# Nanobody mutations against a type I restriction-modification specificity protein

A phenylalanine on a helix near the target's C-terminus sits at the centre of this site, flanked by other hydrophobic side chains, glutamines and a glutamate. The target is a type I restriction-modification DNA specificity domain-containing protein from Bacillota, possibly just one domain of it, and the binder is a 118-residue nanobody. All structures and outcomes here come from prediction, and no affinity has been measured.

Target sequence: MGKFSESYSGGTPSVRNIDYYGGNIPFIRSAEINANSTELFLTEEGIVNSSAKMVQRGDILYALYGATSGEVGISRINGAINQAILAIKLNENKDDSMFLMQWLQKQKAQIINTFIQGGQGNLSGQIVKNLIVSRPCIEEQKQIGAFFNQLNNTITVNEHKLFNSILSR

Starting nanobody: QVKLEESGGGLVQAGGSLRLSCAASGRTSSLGMMGWFRQTPGKERELVAAITSSGRYTHYADSVKGRFTISRDNAKSTVYLQMNSLKPEDTAVYYCAAHVPGESRLYWGPGTQVTVSS

Numbering runs sequentially along each chain, without an antibody scheme. Residues named below with numbers up to 118 belong to the binder, and higher numbers belong to the target.

At the start, the binder's Met33, Phe37, Leu47, Ala50 and Leu106 surround the target's Phe147, while CDR2 hydrogen-bonds to Glu140 and Gln143. Each mutant is built on and compared with the baseline, the best design up to that point.

## 1. Tyr57Ser

Tyr57 in CDR2 rests against Pro136 in a target loop. The Tyr57Ser variant, set against the baseline, is predicted to be a far weaker binder and is dropped.

The mutant cannot be placed on the target with confidence. Serine may be too short to replace the ring's contact or reach another partner.

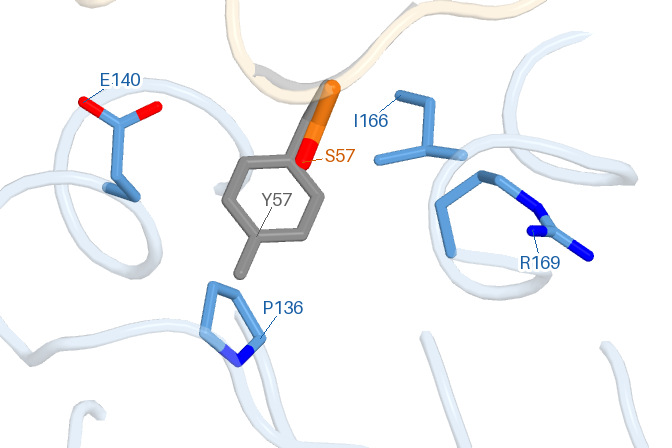
Tyr57Ser laid onto the earlier pose, with the old side chain in gray, the new one in orange, and target Pro136, Glu140, Ile166 and Arg169 in blue. In every panel, a dashed line is a polar contact in that particular model; a bond that most other predictions lack is treated as absent in the text.

## 2. Gly32Arg

Gly32 in CDR1 only grazes the target's Gln143. Gly32Arg makes for a worse binder in the prediction, so glycine stays.

No reliable binding position emerges. A long, charged side chain may be hard to fit so close to the target helix.

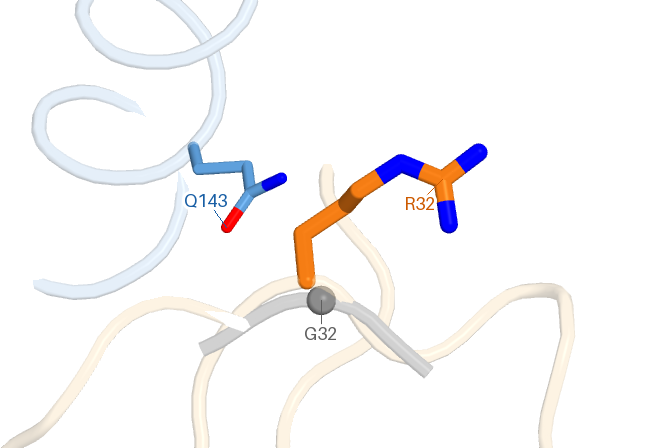
Gly32Arg laid onto the earlier pose, beside target Gln143.

## 3. His99Ser

His99 in CDR3 lies against the target's Ala146. With His99Ser present, the binder's hold is expected to tighten, and this mutant becomes the baseline.

Ser99 contacts Phe147 and hydrogen-bonds to Gln150. The backbones of Val100 and Glu103 also bond to Gln150, while that of Ser104 switches from Gln150 to Asn153. The smaller residue probably lets CDR3 settle around the glutamine, whose amide can both donate and accept hydrogen bonds.

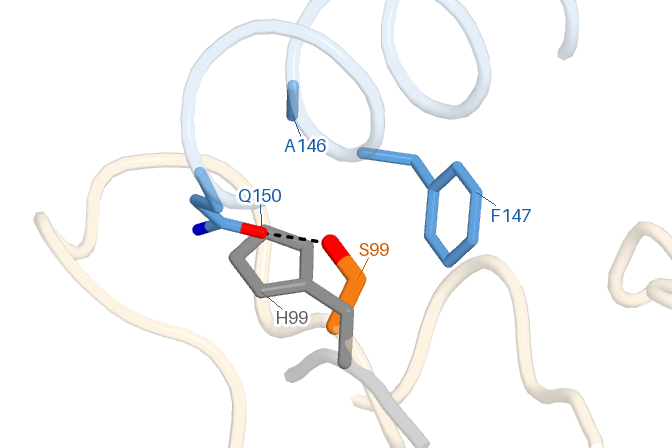
His99Ser with target Ala146, Phe147 and Gln150.

## 4. Pro101Glu

Pro101 in CDR3 touches the target's Ala146. The takeaway for Pro101Glu is that predicted binding holds about steady, and the baseline is unchanged.

Glu101 finds no lasting partner, and the Val100 backbone bond to Gln150 disappears. The contacts do not explain why these losses cost so little.

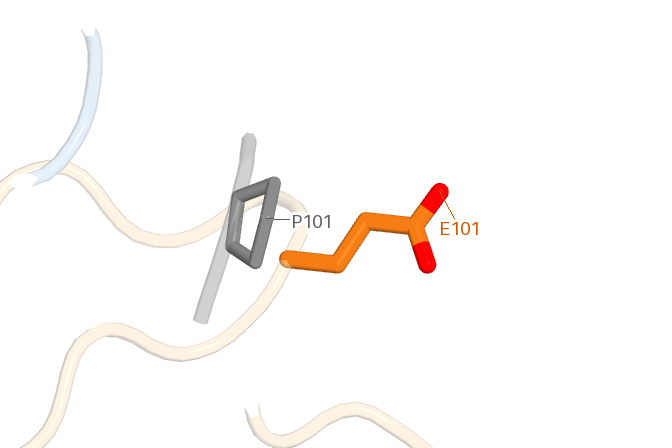
Pro101Glu with the old binder laid onto the new pose and no target residue close enough to draw.

## 5. His59Leu

In the current baseline, His59 of CDR2 contacts the target's Leu162 and Ile166 and hydrogen-bonds to Ser165. The His59Leu change helps predicted binding and is carried forward alongside Ser99.

Leu59 sits against Phe148 and Ile166. Elsewhere, Pro101 gains contact with Gln143 and Leu106 loses Leu151. A nonpolar side chain likely suits this greasy patch well enough to outweigh the lost hydrogen bond.

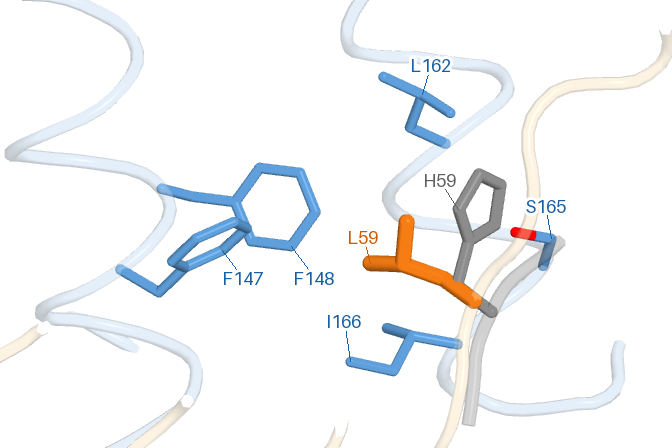
His59Leu with target Phe147, Phe148, Leu162, Ser165 and Ile166.

## 6. Ser54Arg

Ser54 in CDR2 hydrogen-bonds to the target's Glu140. Ser54Arg appears detrimental to modelled binding and is not kept.

Arg54 merely brushes Glu139 and Glu140, forming no salt bridge. Pro101 comes away from Gln143 and Ala146, although Leu106 regains Leu151. Opposite charges need suitable geometry to pair, and arginine may be too long at this position.

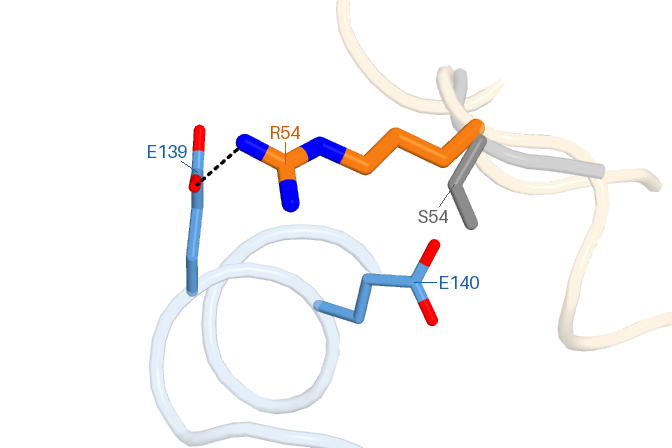
Ser54Arg with the old binder laid onto the new pose, near target Glu139 and Glu140.

## 7. Tyr57Asn

Tyr57 now lies against the target's Pro136, Glu140 and Ile166. The Tyr57Asn variant is predicted to be a roughly equivalent binder, so the baseline stands.

Asn57 hydrogen-bonds to Glu140 and the pose shifts. Met33 loses Gln143 and Ile166, Phe37 loses Ile155, and Leu106 gains Leu151. The new bond may offset the lost packing. Serine may have been too short to do the same, though it was tried on a different baseline.

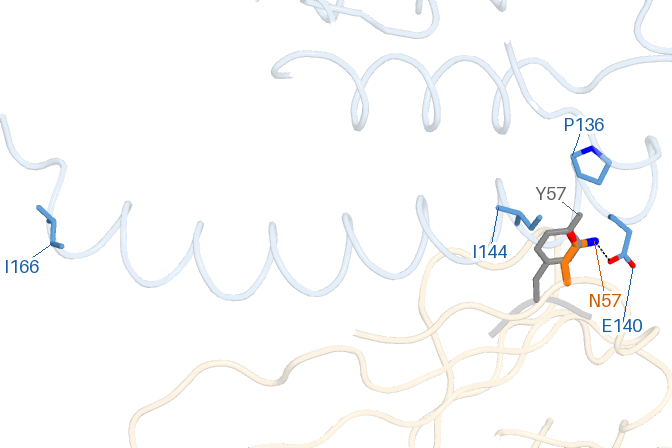
Tyr57Asn with target Pro136, Glu140, Ile144 and Ile166.

## 8. Arg56Val

Arg56 in CDR2 forms a salt bridge with the target's Glu140. Arg56Val makes for an essentially unchanged binder in the prediction, and arginine stays.

Val56 only skims Glu140 and Arg169, and Leu47 loses contact with Phe147. The salt bridge may contribute little because other CDR2 residues also engage that glutamate.

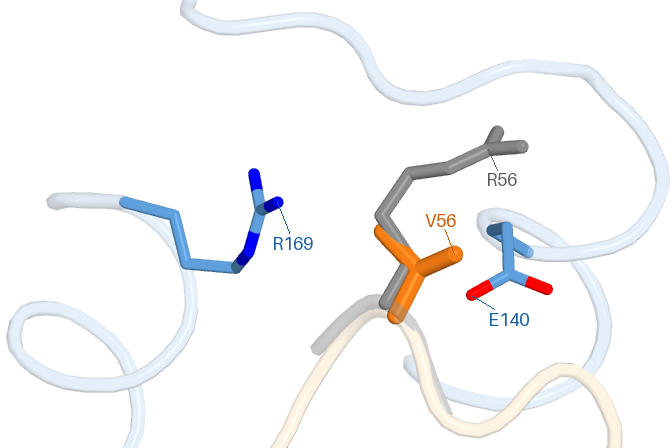
Arg56Val with target Glu140 and Arg169.

## 9. Val100Thr

Val100 in CDR3 bonds to the target's Gln150 through its backbone. With Val100Thr in place, the binder's grip is expected to stay about the same, and the mutation is not adopted.

Thr100 keeps the bond. This is probably because a main-chain contact depends little on which of these similarly shaped side chains is attached.

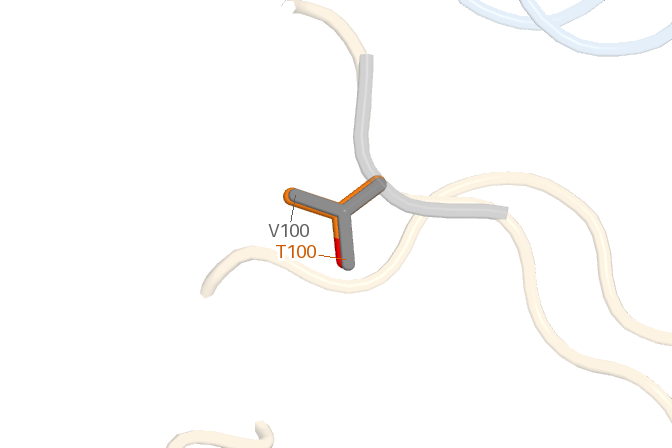
Val100Thr, with no target residue close enough to draw.

## 10. Ser99Phe

Ser99 touches the target's Phe147 and hydrogen-bonds to Gln150. The takeaway for Ser99Phe is that predicted binding deteriorates sharply, so serine remains.

Phe99 contacts Ala146, Phe147 and Gln150 but cannot make the side-chain hydrogen bond, and the Val100 bond to Gln150 goes too. Met33 and Tyr57 both lose Ile166, while Leu106 gains Leu151. The ring likely wedges the surfaces apart, at a cost that its own packing cannot repay.

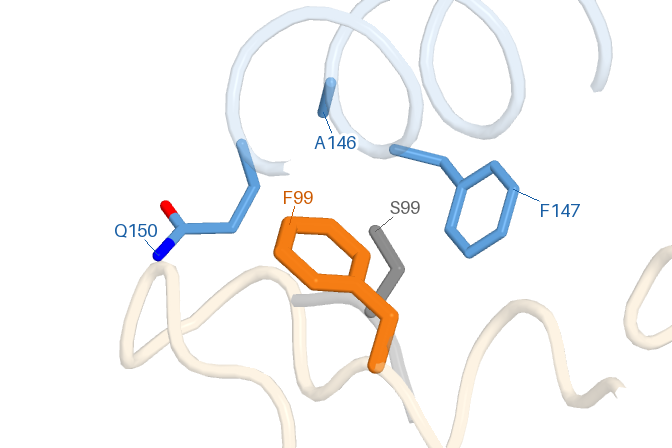
Ser99Phe with target Ala146, Phe147 and Gln150.

## 11. Ser104Arg

Ser104 in CDR3 makes a backbone hydrogen bond to the target's Asn153. The Ser104Arg change is about neutral for predicted binding and is left out.

Arg104 preserves that bond, while Pro101 loses contact with Gln143. As at position 100, the main chain seems to do the work.

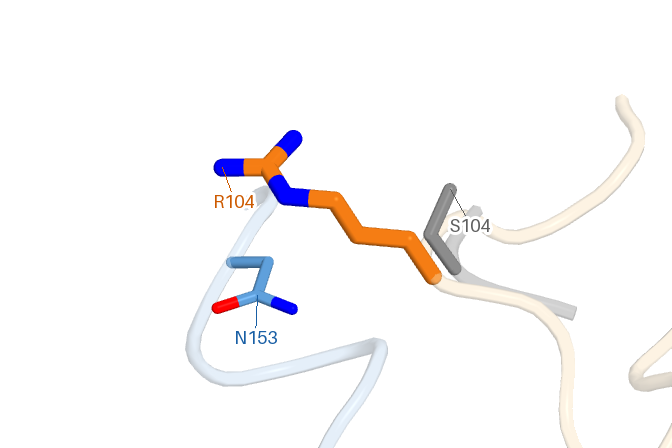
Ser104Arg with target Asn153.

## 12. Ser99Trp

This mutation again replaces the serine that sits against the target's Phe147 and bonds to Gln150. Ser99Trp appears strongly detrimental to computed binding and is discarded.

The prediction yields no trustworthy arrangement of the complex. Taken with histidine and phenylalanine, tryptophan suggests that this spot has too little room for an aromatic ring.

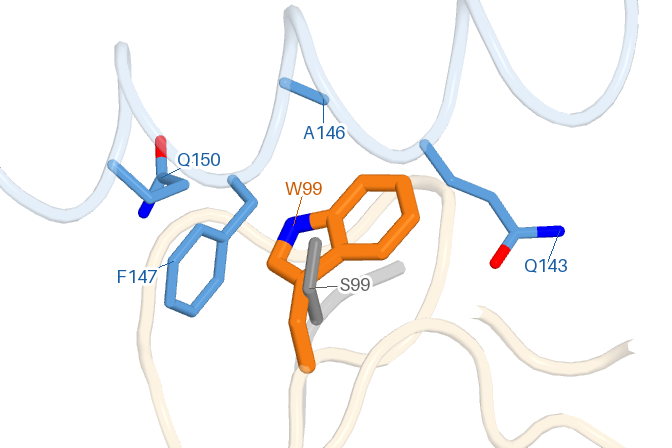
Ser99Trp laid onto the earlier pose, with target Gln143, Ala146, Phe147 and Gln150.

## 13. Ser99Pro

Here proline takes the place of Ser99, next to the target's Phe147 and Gln150. The Ser99Pro variant, set against the baseline, is predicted to be a weaker binder, and serine is retained.

Pro99 makes only glancing contact with Gln150. Pro101 loses Gln143 and Ala146, while Met33 gains a backbone bond to Gln143. Compactness alone seems insufficient, since proline lacks the hydroxyl and may also bend CDR3 unfavorably.

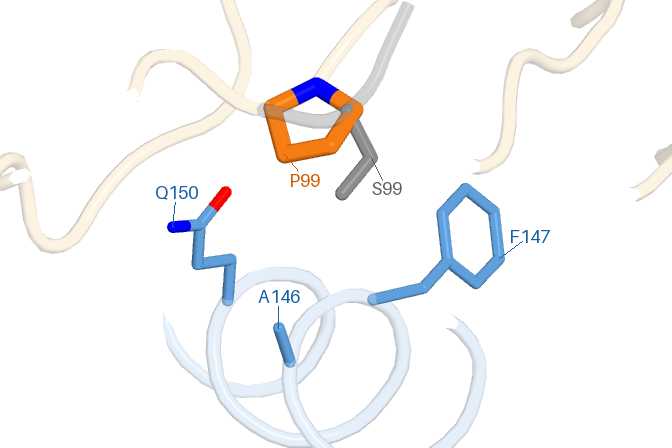
Ser99Pro with target Ala146, Phe147 and Gln150.

## 14. Tyr57Arg

The baseline still has Tyr57 against the target's Pro136, Glu140 and Ile166. Tyr57Arg makes for a better binder in the prediction and joins Ser99 and Leu59 in the new baseline.

Arg57 keeps those contacts, forms a salt bridge with Glu140 and hydrogen-bonds to the backbone of Ile166 and Leu167. Its long stem can pack while its charged tip reaches polar partners, a combination that serine and asparagine cannot offer. These gains presumably outweigh the nearby like charge of Arg169 and the loss of the Thr52 and Ser54 bonds to Glu140.

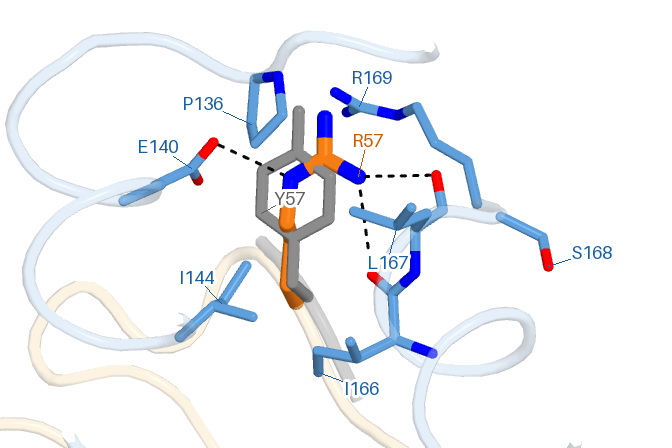
Tyr57Arg with target Pro136, Glu140, Ile144, Ile166, Leu167, Ser168 and Arg169.

## 15. Gly32Ala

Gly32 in CDR1 still makes only faint contact with the target's Gln143. With Gly32Ala present, the binder's hold is expected to remain much the same, so the baseline stands.

Ala32 rests against Gln143, Ser53 gains a hydrogen bond to Glu139, and Arg56 regains its salt bridge with Glu140. A methyl group seems to fit where arginine did not, but the added contacts do not explain the flat result.

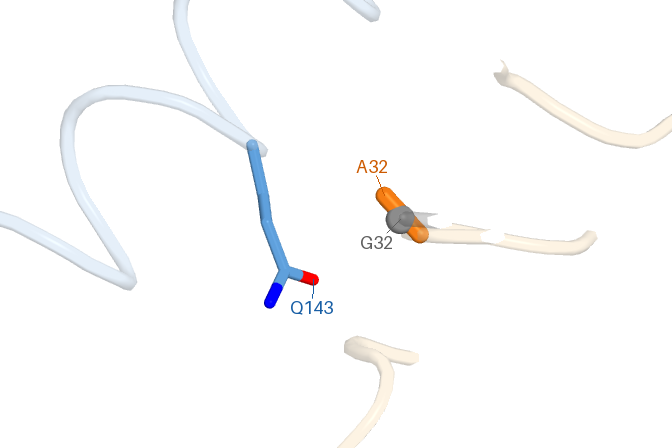
Gly32Ala with target Gln143.

## 16. Pro101Ile

Pro101 in CDR3 lies against the target's Gln143 and Ala146. The takeaway for Pro101Ile is that predicted binding holds roughly steady, and proline stays.

Ile101 contacts Lys142 instead. Since glutamate was also tolerated, this position probably sits at a forgiving edge of the interface.

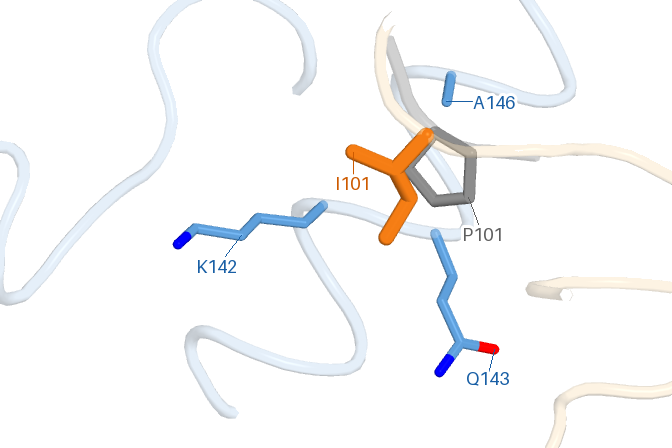
Pro101Ile with target Lys142, Gln143 and Ala146.

## The final design

The best design is mutant 14, which carries Tyr57Arg, His59Leu and His99Ser. It is predicted to bind far better than the starting nanobody, and its modelled interface is moderately confident.

Final sequence: QVKLEESGGGLVQAGGSLRLSCAASGRTSSLGMMGWFRQTPGKERELVAAITSSGRRTLYADSVKGRFTISRDNAKSTVYLQMNSLKPEDTAVYYCAASVPGESRLYWGPGTQVTVSS

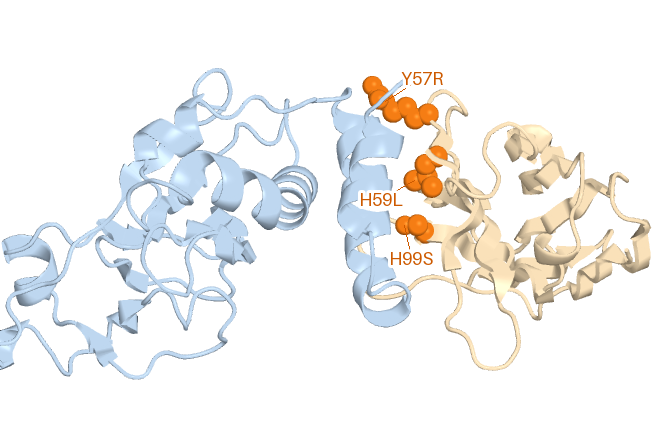
The whole final complex, with the target in pale blue, the binder in pale orange and the side chains that differ from the start as orange spheres.

## What this target wants

The predictions favor a nonpolar surface over the target's Phe147 and its neighbors. The binder's Met33, Leu47, Ala50 and Leu106 cover that ring, and Phe37 meets Leu151 and Ile155, though none of these binder positions was varied. At position 59, leucine is preferred to histidine beside Phe148 and Ile166.

Around this core, the models favor well-placed polar groups. Serine at 99 bonds to Gln150 and appears to leave room for the CDR3 backbone to do likewise. Arginine at 57 combines packing with bonds to Glu140 and the target backbone. In the final model, Ser53 also bonds to Gln143 and Asp62 pairs with Lys161.

The predictions disfavor aromatic rings or proline at 99, serine at 57, and arginine at 32 or 54, so a nearby glutamate is not reason enough to add positive charge. The substitutions tried at 56, 100, 101 and 104, like alanine at 32, make little difference to predicted binding.